User: The target is a sulfotransferase domain-containing protein from Alphaproteobacteria.

Target sequence: MAISPPFALFVGPTKSGTTWIHAYLEARGDIALPSGMKETFFFDKVYERGVTWYQGLFPGAEDTRLRVEVAPSLFHKPVACERAQEHVPYAKIICTVRDPFDRAVSHYFHYRKRGAPQMSLREMAETYPDVIEAGLYARHAVQWEEAFGSDQVYLMSYQLLREDPEAFCRQLCEILEIDYVAPDPGLSGKQVNAAKVPRNLVAARMVQAVSSGLRRHGAHKVVNTLKHLPIKRWLYSGGAGLTEERREIKQQAVSVSEKMTGDWETFRHREDFPVRNEQMESA

Starting minibinder sequence: MSERARDLQRRLFLKAMRLKANMDSPEAVLLYNAIMEVLNIVDERGGEALLDQHYDEIYDALLR

Advisor: All structures and binding outcomes here are predicted, not measured.

User: Trial 1 makes L30→A in the binder. What happens?

Advisor: Predicted binding is about the same, so the parent sequence is kept. L30, in helix 2, rests against target M37. The smaller alanine has no lasting target contact, and the binder shifts position. The leucine's contact therefore seems dispensable.

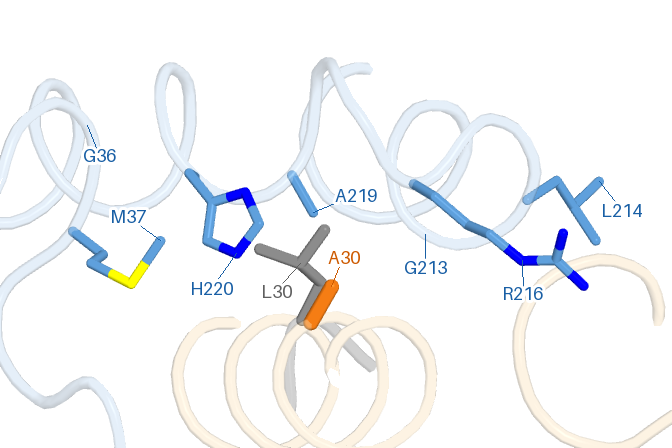
L30→A near target M37, with the old side chain gray, the new one orange and target residues blue. Dashes in these pictures mark polar contacts in a single prediction; some don't hold up in repeat predictions, and the text doesn't count them.

User: Trial 2 combines Q9→R, L30→M and R45→K. How does it fare?

Advisor: It is predicted to weaken binding and is not kept. In the parent sequence, Q9 in helix 1 hydrogen-bonds to the backbone of target K113 and lies against R114 and G115. In helix 2, binder L30 touches target M37, while binder R45 has no steady partner. The variant cannot be placed reliably on the target, so its contacts are unknown and no single substitution can be blamed.

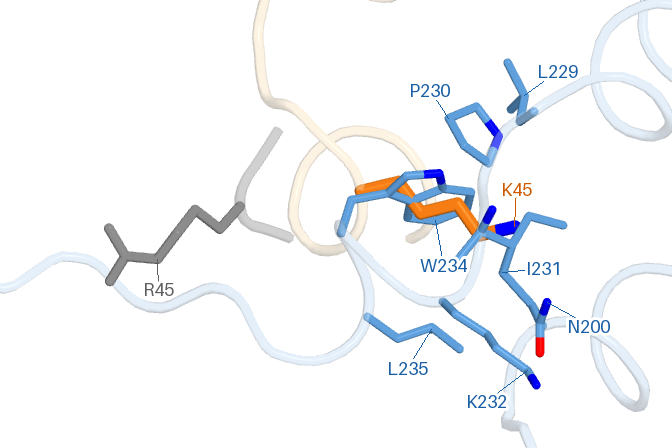
R45→K, overlaid on the parent pose, near target P230, I231 and W234.

User: What about L30→K, L39→W and A61→F in trial 3?

Advisor: Together they are predicted to diminish binding sharply, and the parent sequence stands. Binder L30 meets target M37, L39 in helix 2 lies against target R114, and A61 in helix 3 makes no stable contact. No dependable binding arrangement emerges for the variant. Tryptophan might be too bulky beside R114, but its effect is not isolated.

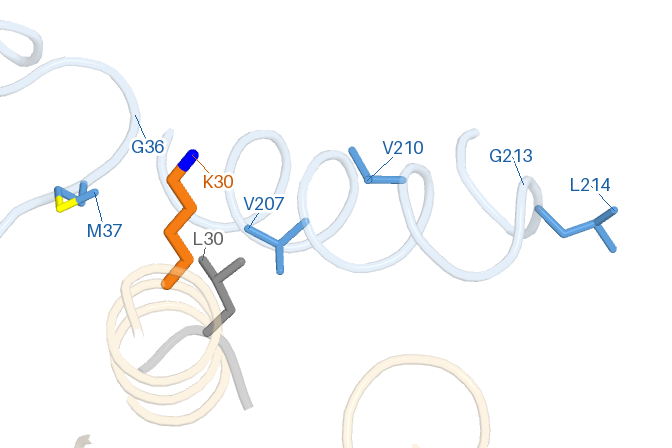
L30→K with target M37, V210 and L214.

User: Trial 4 brings M23→L, Y32→N and E44→M. What is predicted?

Advisor: This set is predicted to weaken binding greatly and is dropped. Binder M23, in the loop after helix 1, and Y32, in helix 2, both contact target F41, with M23 also reaching target K45. Binder E44, in helix 2, forms a salt bridge with target R199 and touches W234. The variant's placement is uncertain. Losing nonpolar cover on F41, losing the salt bridge, or both could be responsible.

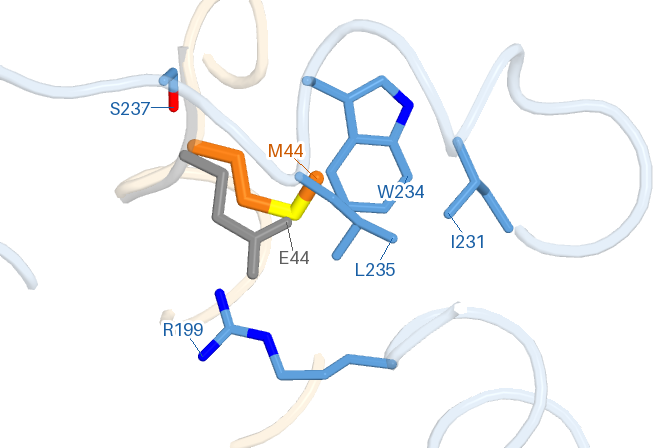
E44→M, overlaid on the parent pose, near target R199 and W234.

User: What does F13→I do in trial 5?

Advisor: It is predicted to diminish binding severely, so F13 stays. From helix 1, this phenylalanine nestles among target Y111, R114, G115, A116 and Y128. The isoleucine variant has no convincing fit. A shorter, branched side chain probably cannot replace a flat ring against these tyrosines and the neighboring loop, even though it is hydrophobic.

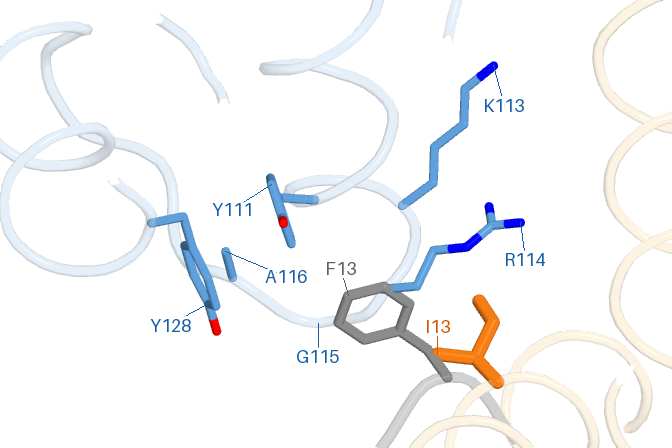
F13→I among target Y111, R114, G115, A116 and Y128.

User: And M23→K in trial 6?

Advisor: Lysine here is predicted to weaken binding greatly and is not adopted. The binder's loop methionine lies against target F41 and K45, whereas the variant cannot be positioned with confidence. A positive charge is plausibly unwelcome beside a nonpolar ring and another lysine.

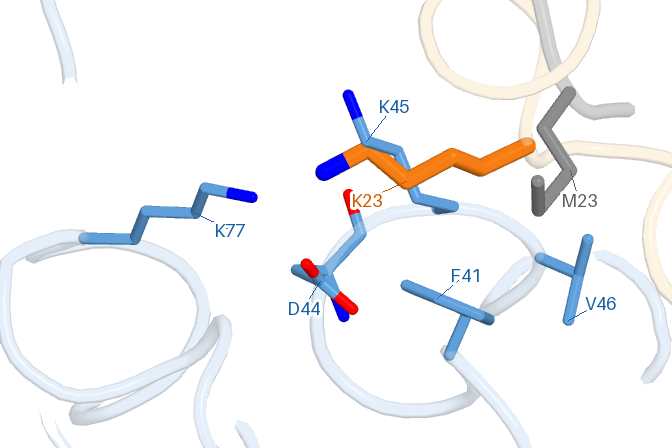
M23→K, overlaid on the parent pose, near target F41 and K45.

User: Trial 7 makes N40→E, E44→Q and G47→Y. What follows?

Advisor: The combination is predicted to diminish binding substantially, leaving the parent sequence unchanged. Binder N40, in helix 2, hydrogen-bonds to target R114, and E44 engages target R199 and W234. Binder G47, in the loop after helix 2, has no steady partner. The variant's contacts cannot be read reliably. Disturbed polar pairing at 40 or 44 is one possible cause.

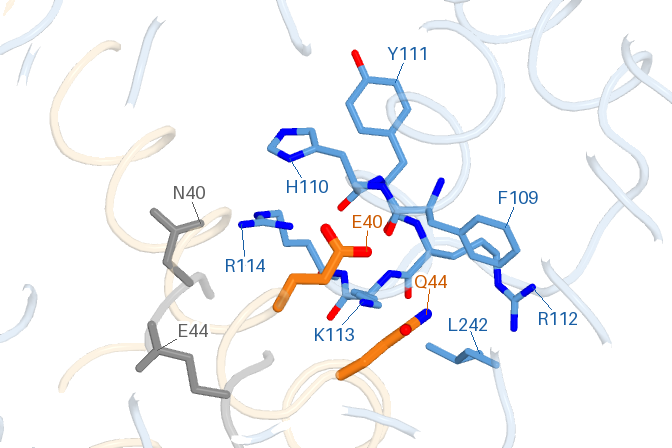
N40→E and E44→Q, overlaid on the parent pose, with target K113 and R114.

User: How does L30→K do alone, in trial 8?

Advisor: It is predicted to leave binding essentially unchanged, and the parent sequence remains. As with alanine, the contact with target M37 disappears and the binder moves. Position 30 appears tolerant, which suggests that the loss in trial 3 involves L39→W, A61→F or both.

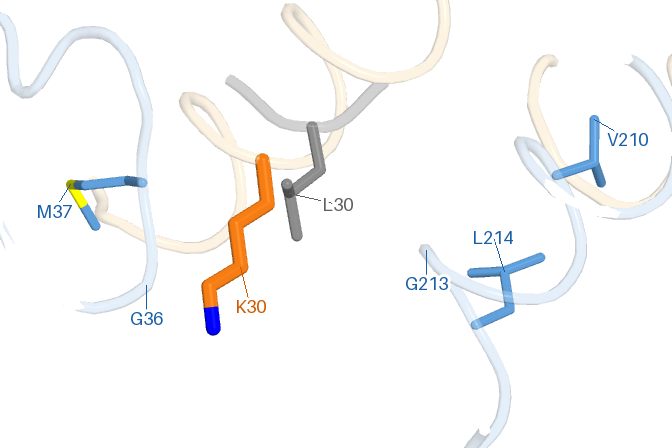
L30→K near target G36, M37 and L214.

User: Trial 9 has F13→H, D24→E and L50→I. What is the outcome?

Advisor: These substitutions are predicted to weaken binding and are set aside. Binder F13 occupies the patch around target Y111 and Y128, loop residue D24 only grazes target V46, and L50 in helix 3 has no lasting contact. The variant gives no trustworthy pose. The smaller, more polar histidine is a natural suspect given trial 5, though the other changes may contribute.

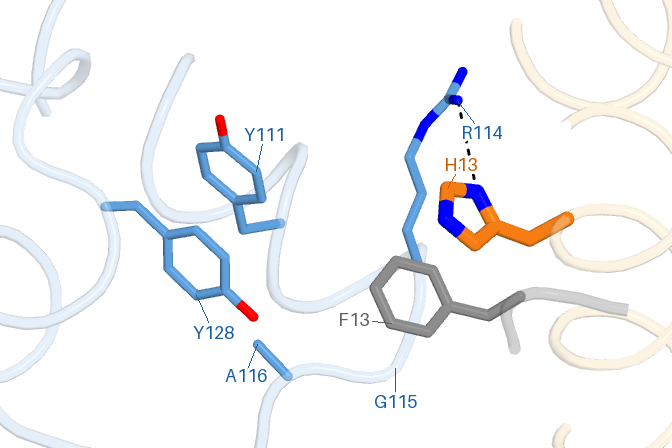
F13→H beside target Y111, R114 and Y128.

User: What comes of P26→W in trial 10?

Advisor: It is predicted to boost binding greatly, and this variant becomes the parent sequence. At the start of helix 2, P26 touches target R49 and W53. Tryptophan keeps both and adds target M37 as the binder shifts. Its broad ring probably covers this patch more fully, suiting methionine, aromatic and arginine neighbors alike. The gain comes despite binder R64 now sitting near the similarly charged target R215.

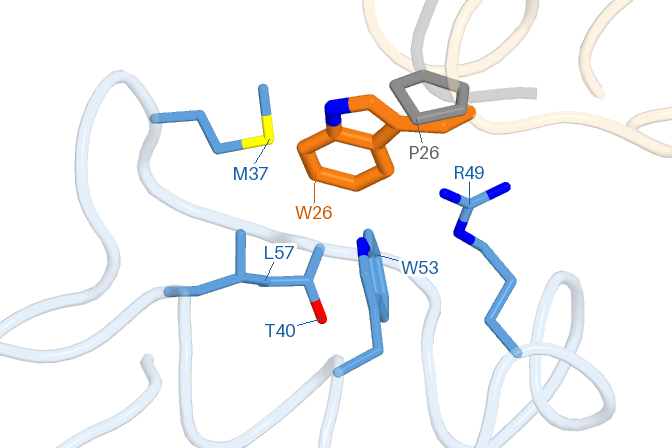
P26→W with target M37, R49 and W53.

User: Trial 11 introduces D24→T, M36→E and D43→E. How does that compare?

Advisor: It is predicted to diminish binding sharply and is not carried forward. In the current parent sequence, M36 in helix 2 leans on target R114, while D24 and helix 2 residue D43 lack steady contacts. The variant has no reliable placement. Glutamate might seem a good partner for arginine, but methionine's nonpolar contact may matter more here.

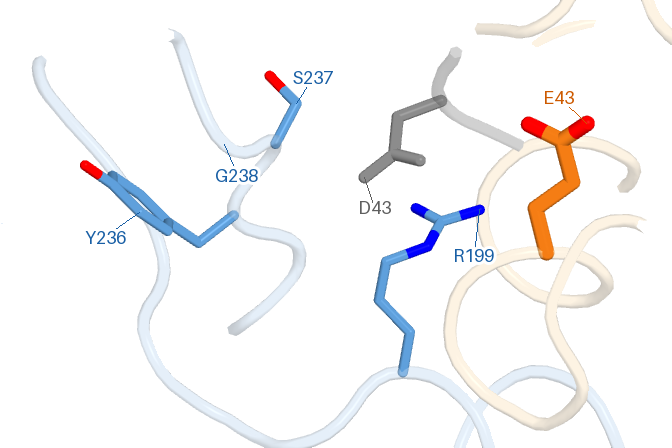
D43→E, overlaid on the parent pose, near target R199 and Y236.

User: What about D24→T by itself, in trial 12?

Advisor: This substitution is predicted to strengthen binding and joins the parent sequence. Aspartate has no stable contact, and threonine only brushes target K45 and V46, so local contacts explain little. Elsewhere, binder L62 gains contact with target V210, and binder R64 is no longer close to target R215, so the benefit may be indirect. The loss in trial 11 now points toward M36→E, D43→E or their combination.

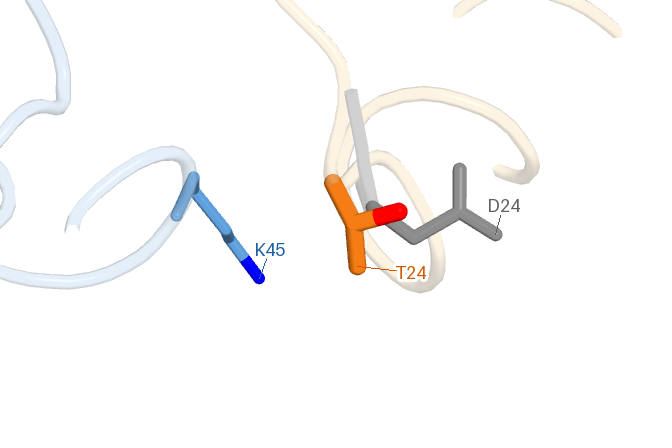
D24→T near target K45.

User: Trial 13 combines N33→Q, D43→E and G47→Y. What happens?

Advisor: The trio is predicted to boost binding, and all three enter the parent sequence. In helix 2, N33 touches target M37, while the longer glutamine hydrogen-bonds to the backbone of target E39. Binder D43, which by now contacts target K113 and forms a salt bridge with R114, gives way to a glutamate that rests against both without the bridge. Where G47 has no steady partner, tyrosine lies on target L229 and P230 and hydrogen-bonds to the P230 backbone.

The pose also shifts. Binder I58 and A61 reach target V222 and A219, respectively, while W26 leaves target T40 and L30 leaves target A219 and H220. No one substitution can take the credit. Still, G47→Y and D43→E also appear in trials 7 and 11, so a losing set does not rule out each of its members.

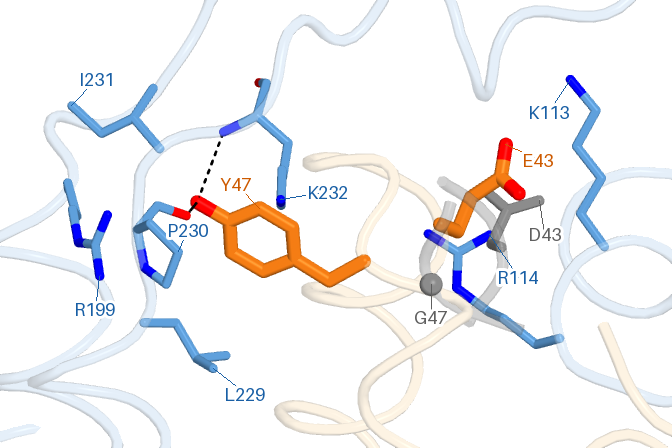
D43→E and G47→Y with target K113, R114, L229 and P230.

User: What does S25→F do in trial 14?

Advisor: Phenylalanine here is predicted to weaken binding severely, so serine stays. Binder S25 sits in the loop just before W26 and only skims target V46. The variant cannot be placed with confidence, and so slight a contact does not explain the loss. A bulky ring may crowd the interface or distort the turn into helix 2.

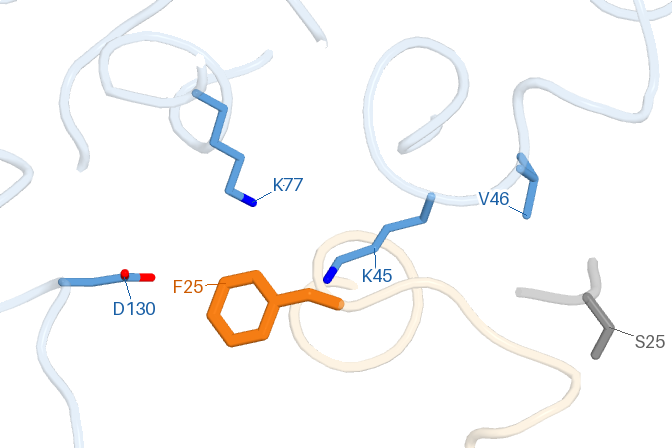
S25→F, overlaid on the parent pose, near target K45 and V46.

User: Trial 15 makes M17→V, Q33→W and L50→Y. How does it fare?

Advisor: It is predicted to diminish binding greatly and is discarded. Valine at 17, in helix 1, keeps methionine's contacts with target Y111 and Y128. Tryptophan at 33 retains the hydrogen bond to the target E39 backbone and adds K38, while tyrosine at 50 loses leucine's contact with target L226.

As the binder shifts, E43 gains a salt bridge with target R114, but Q9 loses target G115, and F13 loses target A116 and Y128. Looser packing along helices 1 and 3 may outweigh the additions, though the substitutions cannot be judged separately.

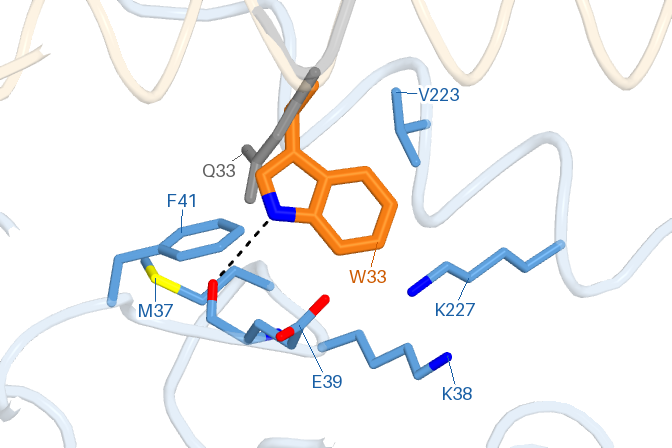
Q33→W near target M37, K38 and E39.

User: Which design is best overall?

Advisor: The parent sequence from trial 13, carrying D24→T, P26→W, N33→Q, D43→E and G47→Y. Together these are predicted to strengthen binding greatly over the start, and the interface is modelled with confidence.

Final sequence: MSERARDLQRRLFLKAMRLKANMTSWEAVLLYQAIMEVLNIVEERGYEALLDQHYDEIYDALLR

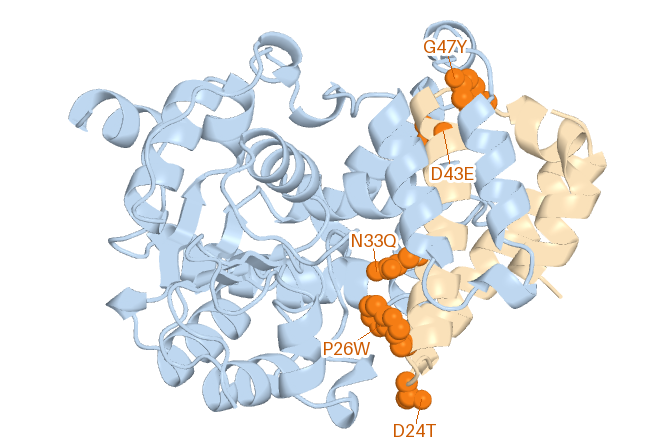
The final complex, with the target pale blue, the binder pale orange and side chains that differ from the start as orange spheres.

User: What does this target want from a binder?

Advisor: The predictions favor aromatic rings at two binder positions, each supported by a single substitution: phenylalanine at 13 against target Y111 and Y128, and tryptophan at 26 against target M37, R49 and W53. In the loop between them, they favor methionine at 23 beside target F41, threonine over aspartate at 24, and a small serine at 25. Position 30 tolerates alanine or lysine, at least in the starting design.

Other preferences rest on modelled contacts and grouped substitutions. Binder V29 and Y32 help cover target F41, and M17 backs up F13. Polar Q9 and Q33 hydrogen-bond to the target backbone, while L39, N40, E43 and E44 surround target R114 with packing, a hydrogen bond and a salt bridge. Binder Y47 reaches the target loop at P230, and nonpolar I41, L50, I58 and A61 line the target surface formed by A219, V222 and L226.

The predictions argue against isoleucine at 13, lysine at 23 and phenylalanine at 25. More tentatively, they discourage acidic replacements at 36 or 40 and extra bulk at 39, all beside target R114.